# Shaping a minibinder against an MqsR family toxin

Let's begin with a tyrosine. It sits just after a proline, on a loop of our target, a type II toxin-antitoxin system MqsR family toxin from Piscirickettsia. Facing it is a helical minibinder of 92 residues.

Target: MIKKGTSFTKPTYCLDSIKAEFDRVESLRMTGIASRSIAELDFTLQDVVDCIQELEDNNFYKTMAPYTKGFTANHDVYKINYLEVDLYIKFQKVKDFFIVSFKEE

Starting binder: EIEEPDEFLDIADDLFFYAAYVKEEKGSKFKKKFFEIYEKFEKIAYESYKKNLSESDAEKRKKNLEKSFKDLEKLIDEFEELQKEFEKEEEQ

Predicted starting complex, target first:
């Protein structure tokens, strides 16, 4: 059984650490959802990097527990209007690196 | 249990992360199989999400959701069965 939970107390990951990792296009690690969203929005990879670098603590929306109990980590969710698009951005740490997911909301 | 198309996208992300996290022996087929199921799931989930994002008629949104849910439920079952098989192999 897949279980879902939500936490609003604090982000799981340090935003500065996320921004340090995603400071250039070569370091991006994106989910399939992110890739589809970016293609449909006609964003460049540099637009994604720049968007992440614009994030501040007040863009934090929520932390979510994963659906797959015991196998993945919490998702930190940020919201930002960037290039006139309202974006829902998630970060999750896998081993020693972050992965980003994007969608228009 | 699942009522909104964007919940399907959260599940798709979890399937992706599970598949990426799989450690396997050289020559093993599990990671590839997990990604194959994920790709089918992600495509349907995203199409459902986009379709409902633009649909203002609540009854149509509900009908579209029910249609997608049947396909997605099958893929979740396939993924879970593969997880059981993988975990059994890891115990040996």
């Amino acid at each position: 059984m897949i279980k879902k939970g939500t936490s609003f107390t604090k982000p799981t990951y340090c935003l500065d650490s996320i921004k340090a990792e995603f400071d250039r296009v070569e370091s991006l690690r994106m989910t399939g959802i992110a890739s589809r969203s970016i293609a449909e929005l006609d964003f460049t990879l540099q637009d994604v990097v720049d968007c992440i670098q614009e994030l501040e603590d007040n863009n934090f929306y929520k932390t979510m527990a994963p659906y797959t109990k015991g196998f993945t980590a919490n998702h930190d969710v940020y919201k930002i209007n960037y290039l006139e698009v309202d974006l829902y951005i998630k970060f999750q740490k896998v081993k020693d690196f972050f992965i980003v997911s994007f969608k228009e909301e | 249990e699942i009522e909104e198309p964007d919940e399907f996208l959260d599940i798709a992300d979890d399937l992706f992360f599970y598949a990426a996290y799989v450690k396997e022996e050289k020559g093993s087929k599990f990671k590839k199989k997990f990604f194959e199921i994920y790709e089918k799931f992600e495509k349907i989930a995203y199409e459902s999400y986009k379709k409902n994002l633009s649909e203002s008629d609540a009854e149509k949104r509900k009908k579209n959701l029910e249609k997608s849910f049947k396909d997605l439920e099958k893929l979740i079952d396939e993924f879970e069965e593969l997880q059981k098989e993988f975990e059994k192999e890891e115990e040996q």

Every structure and binding effect you will meet is computed, and none is measured. A script chooses the edits, all of them in the binder, and we compare each variant with the best design so far, the incumbent.

## D to F at position 10, E to Q at position 87

Predicted binding is essentially unchanged, so the starting design stays. On helix 1, D10 forms a salt bridge with target K90. The ring gives that up but extends its packing to target Y67, H75 and V77, perhaps an even trade. Position 87, on helix 3, hardly meets the target either way.

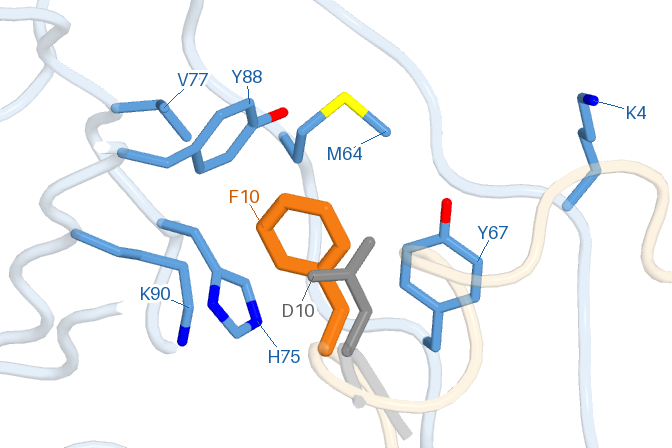
D to F at position 10 near target Y67, H75 and K90, with the old side chain gray, the new one orange and target residues blue. Only one of the repeated predictions is pictured each time, with dashes for its possible hydrogen bonds; the discussion ignores those that don't recur across predictions.

## D to L at position 14, F to V at position 16

This variant is a far poorer predicted binder, with no reliable placement on the target. D14 hydrogen-bonds to target H75 and the backbone of Y67, which leucine's side chain cannot do. Valine also shrinks the side chain resting on target T31 and I99. Either loss could matter.

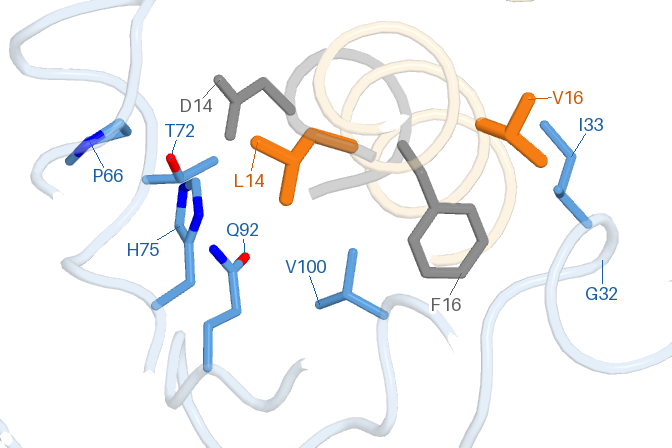
D to L at position 14 and F to V at position 16, with target I33, P66 and H75.

## L to I at position 9, D to Y at position 14, Y to F at position 49

Again the variant badly underperforms in silico, and its position is uncertain. L9 only grazes the target, and Y49, on helix 2, hydrogen-bonds to the backbone of target E104. The shared suspect is position 14, which again loses its carboxylate.

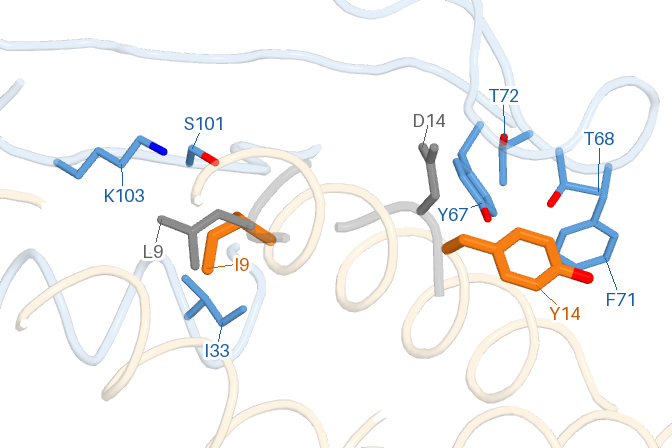
D to Y at position 14 and L to I at position 9, with target I33, Y67 and K103.

## D to E at position 14, F to I at position 17

This pair is predicted to bind far more tightly and becomes the incumbent. Glutamate is one carbon longer: it keeps aspartate's hydrogen bonds and adds others to the backbone and side chain of target T68. I17 still lies against target Q92, V94 and I99, exchanging T72 for F71. Better reach into the loop is a plausible explanation, although the edits arrive together.

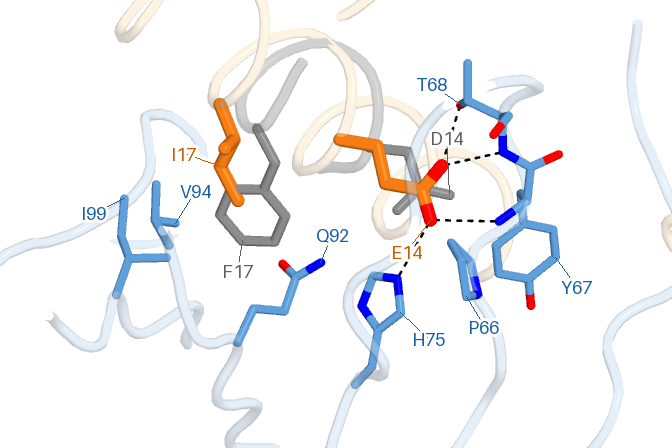
D to E at position 14 and F to I at position 17, with target Y67, T68, Q92 and I99.

## D to Q at position 13, E to L at position 80

The variant is far inferior by the score. D13 pairs with target K90 and hydrogen-bonds to T31 and S101. Of those bonds, neutral glutamine keeps only the one to S101. L80 also drops a hydrogen bond to the backbone of target M1, so lost polar contacts probably account for the decline.

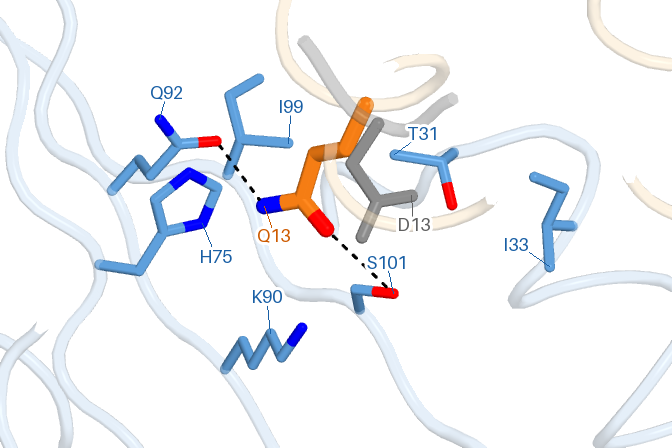
D to Q at position 13, with target T31, K90 and S101.

## F to Y at position 16, Y to E at position 38, I to F at position 76

Here we get a better predicted binder, and all three edits carry forward. Y16 stays on target T31 and G32 but leaves I99. E38 has no lasting contact, and F76 trades target I2 for a brush with T68. Binder D6 gains a salt bridge to target K103, but the contacts offer no clear explanation.

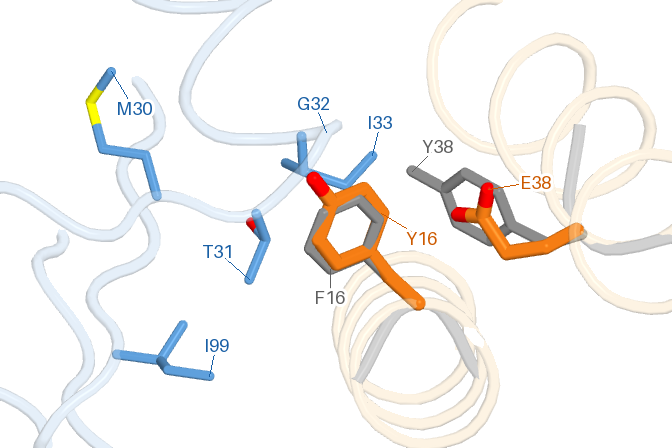
F to Y at position 16 and Y to E at position 38, with target T31, G32 and I99.

## F to L at position 8, Y to F at position 46, Y to W at position 49

This set is predicted to bind more weakly. Position 8 stays off the interface, and F46 preserves the packing on target I33, R36, S37 and E40. The bulkier W49 loses both the packing on target K103 and the hydrogen bond to E104, making it the likeliest cause.

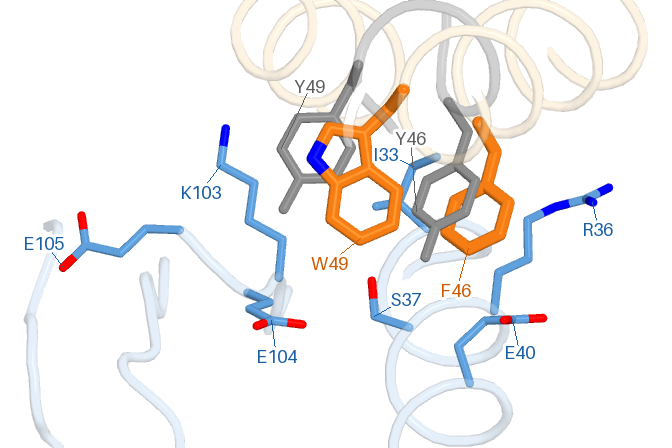
Y to F at position 46 and Y to W at position 49, with target R36, K103 and E104.

## D to E at position 6, I to G at position 17

The score hardly moves, and the incumbent stays. E6 loses the salt bridge to target K103, and glycine gives up the packing on Q92 and I99. Yet the backbone of binder D13 now hydrogen-bonds to target Q92, and binder L15 meets target F71. Removing a side chain may let the helix settle closer.

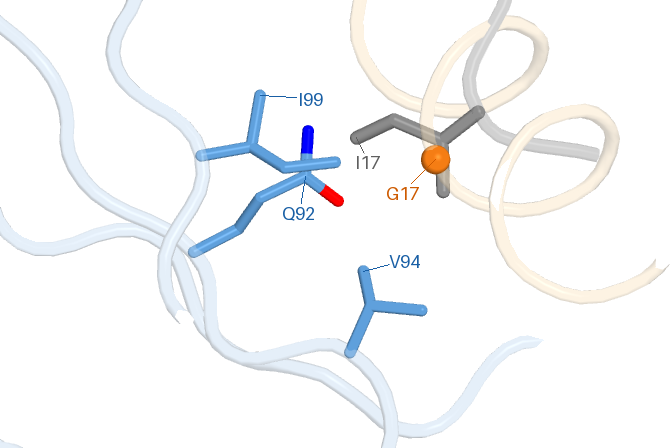
I to G at position 17, with target Q92, V94 and I99.

## E to K at position 7, I to G at position 17, A to S at position 20, E to S at position 42

This variant outperforms the incumbent in silico and replaces it. K7 now rests on target Y67 and S20 on target F97, while S42 surrenders a salt bridge to target R36. The contacts of binder D13 and L15 that accompanied G17 return. Since G17 brought no gain in its previous pairing, the other edits probably contribute.

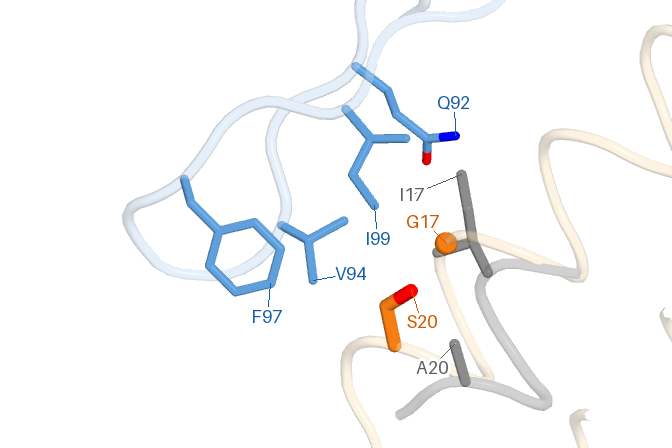
I to G at position 17 and A to S at position 20, with target Q92, F97 and I99.

## K to Y at position 7, K to H at position 50, E to M at position 73, F to L at position 76

Predicted binding is about level, so nothing carries forward. Y7, M73 and L76 all gain packing on target I2, while H50 loses the salt bridge to target E40. These changes may cancel.

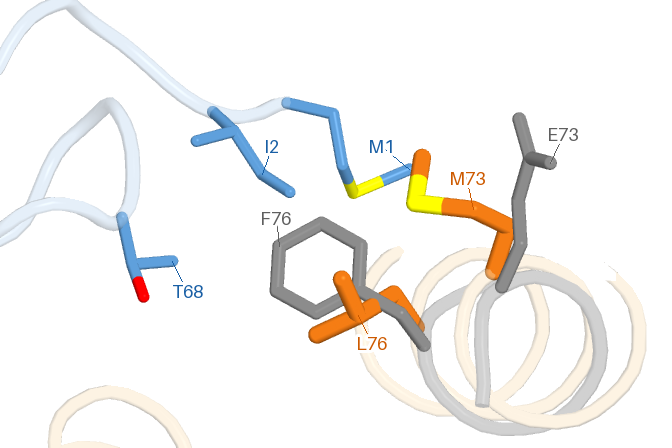
F to L at position 76 and E to M at position 73, with target M1, I2 and T68.

## D to E at position 6, Y to F at position 46

In silico this is a draw, and the incumbent holds. E6 again lets go of target K103. F46 cannot hydrogen-bond to target E40 but keeps its ring against that helix. Both polar contacts appear dispensable.

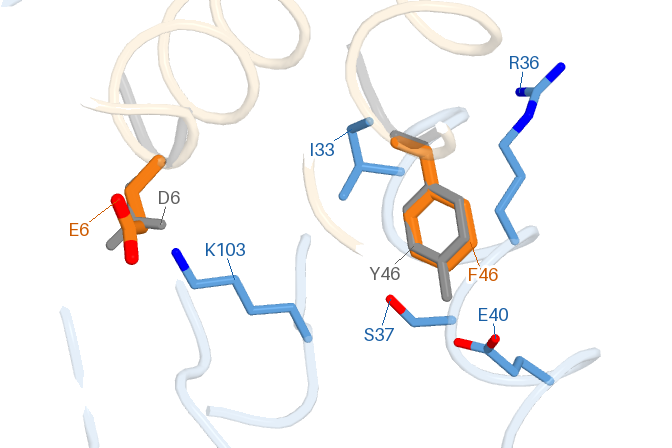
Y to F at position 46 and D to E at position 6, with target R36, E40 and K103.

## K to V at position 7, L to D at position 9, D to N at position 13, Y to F at position 21

The result is a poorer predicted binder, and it sits differently on the target. N13 loses the bonds to target T31, K90 and S101, while D9 abandons target I33 and pairs with K90. V7 stays on target Y67, but F21 leaves V94. Moving the negative charge may pull the helix out of register.

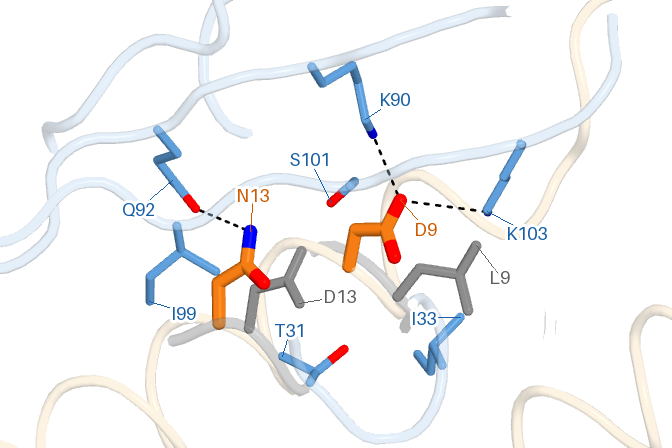
D to N at position 13 and L to D at position 9, with target I33, K90 and S101, the old binder overlaid on the new pose.

## E to Y at position 14, E to L at position 39, S to Q at position 42, Q to E at position 83

Predicted binding is far weaker, with no dependable pose. Tyrosine replaces the carboxylate that holds the target's Y67 and T68, and L39 cannot keep the salt bridge to target R36. Positions 42 and 83 have little contact to lose, so suspicion falls on the two lost acids.

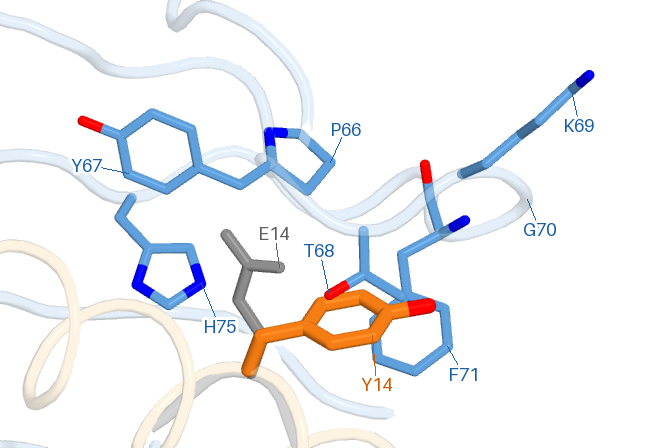
E to Y at position 14, overlaid on the earlier pose, with target Y67, T68 and F71.

## K to Y at position 50, Q to M at position 83

This pair falls far behind by the score and cannot be placed with confidence. K50 pairs with target E40, while Q83 only skims target F71. An earlier variant with H50 lost that salt bridge without harm, so charge alone is an unconvincing explanation. Tyrosine's bulk may be the trouble.

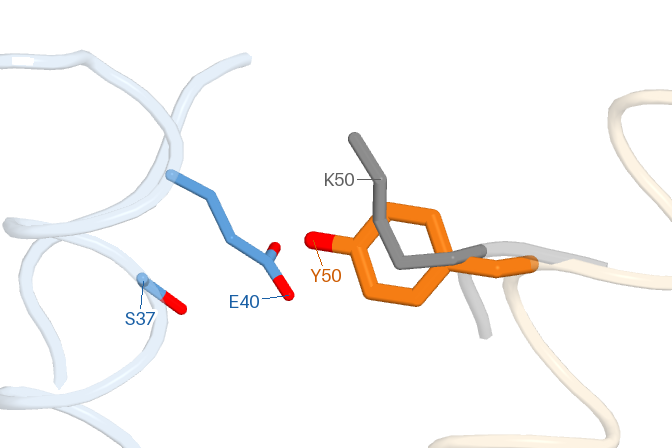
K to Y at position 50, with target S37 and E40.

## K to Q at position 7, E to P at position 14, Y to F at position 46, S to A at position 54

The variant is predicted to bind much more weakly, and no clear pose emerges. F46 has been tolerated, position 7 has accepted another residue, and S54 lies off the interface. That points to proline, which removes the carboxylate and tends to break helices.

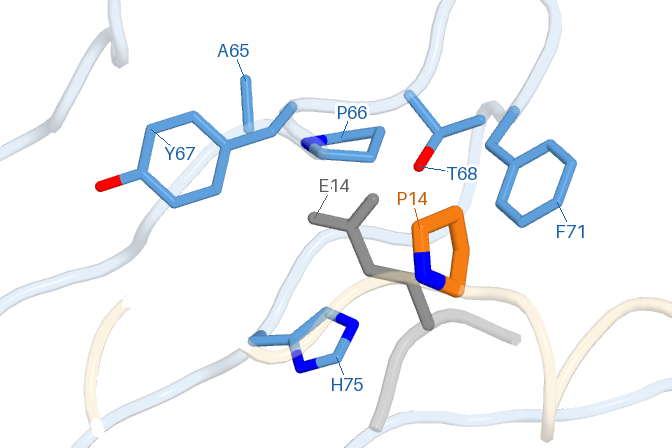
E to P at position 14, overlaid on the earlier pose, with target P66, Y67 and T68.

## K to M at position 7, L to M at position 9, E to A at position 14, E to D at position 73

This too is a far poorer predicted binder with an unresolved placement. The methionines alter packing on target Y67, I33 and K103, and E73 has no stable contact. Alanine is small and suits helices, which suggests that position 14 needs the acid's hydrogen bonds as well as a good fit.

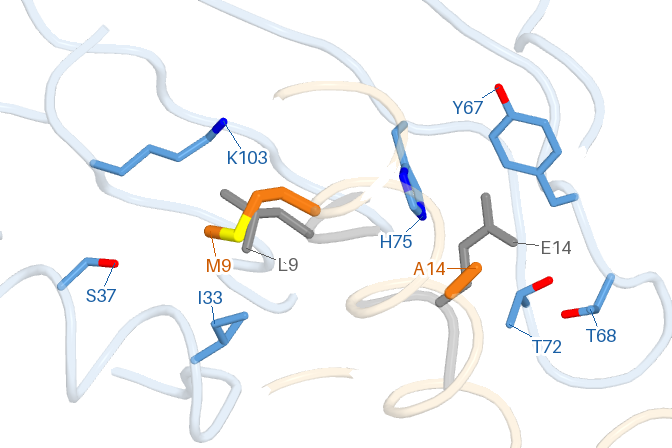
E to A at position 14 and L to M at position 9, with target I33, Y67 and T68.

## Y to I at position 16, S to N at position 42, Y to L at position 46

The variant underperforms heavily in silico, without a trustworthy pose. In the incumbent, Y16 hydrogen-bonds to the backbone of target M30 and lies against T31 and I99, while Y46 covers target I33, R36 and S37. S42 is peripheral. Losing either ring could explain the result.

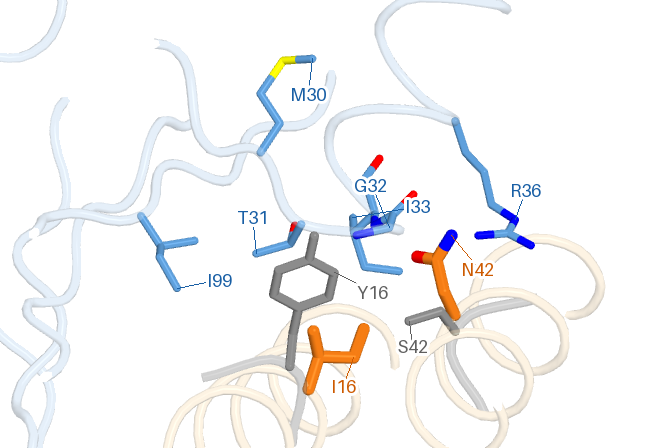
Y to I at position 16 and S to N at position 42, overlaid on the earlier pose, with target M30, T31 and R36.

## What this target wants

The best design is the variant that introduced K7, G17, S20 and S42, which also inherits E14, Y16, E38 and F76. It is a far better predicted binder than the start, with a confidently modelled interface.

Final binder: EIEEPDKFLDIADELYGYASYVKEEKGSKFKKKFFEIEEKFSKIAYESYKKNLSESDAEKRKKNLEKSFKDLEKLFDEFEELQKEFEKEEEQ

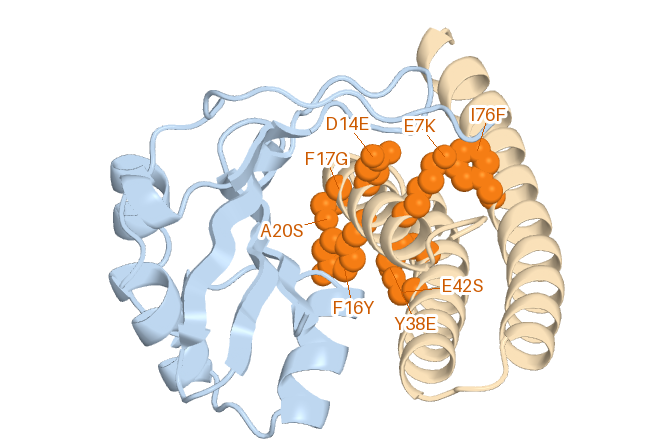
The final complex, with the target pale blue, the binder pale orange and side chains that differ from the start as orange spheres.

The predictions favor two acids on the binder's first helix: glutamate at position 14, bonded to the target's Y67 and T68, and aspartate at position 13, meeting target T31, K90 and S101. They also favor aromatic rings at binder positions 16 and 46, beside the target's M30 to E40 stretch, and tyrosine at position 49, near target E104. Binder positions 6, 7 and 10 look more forgiving, and position 17 can do without a side chain.

The computed results argue against removing either acid, replacing those rings with aliphatic side chains, or adding bulk at positions 49 and 50. Every variant combines edits, so each preference remains an inference.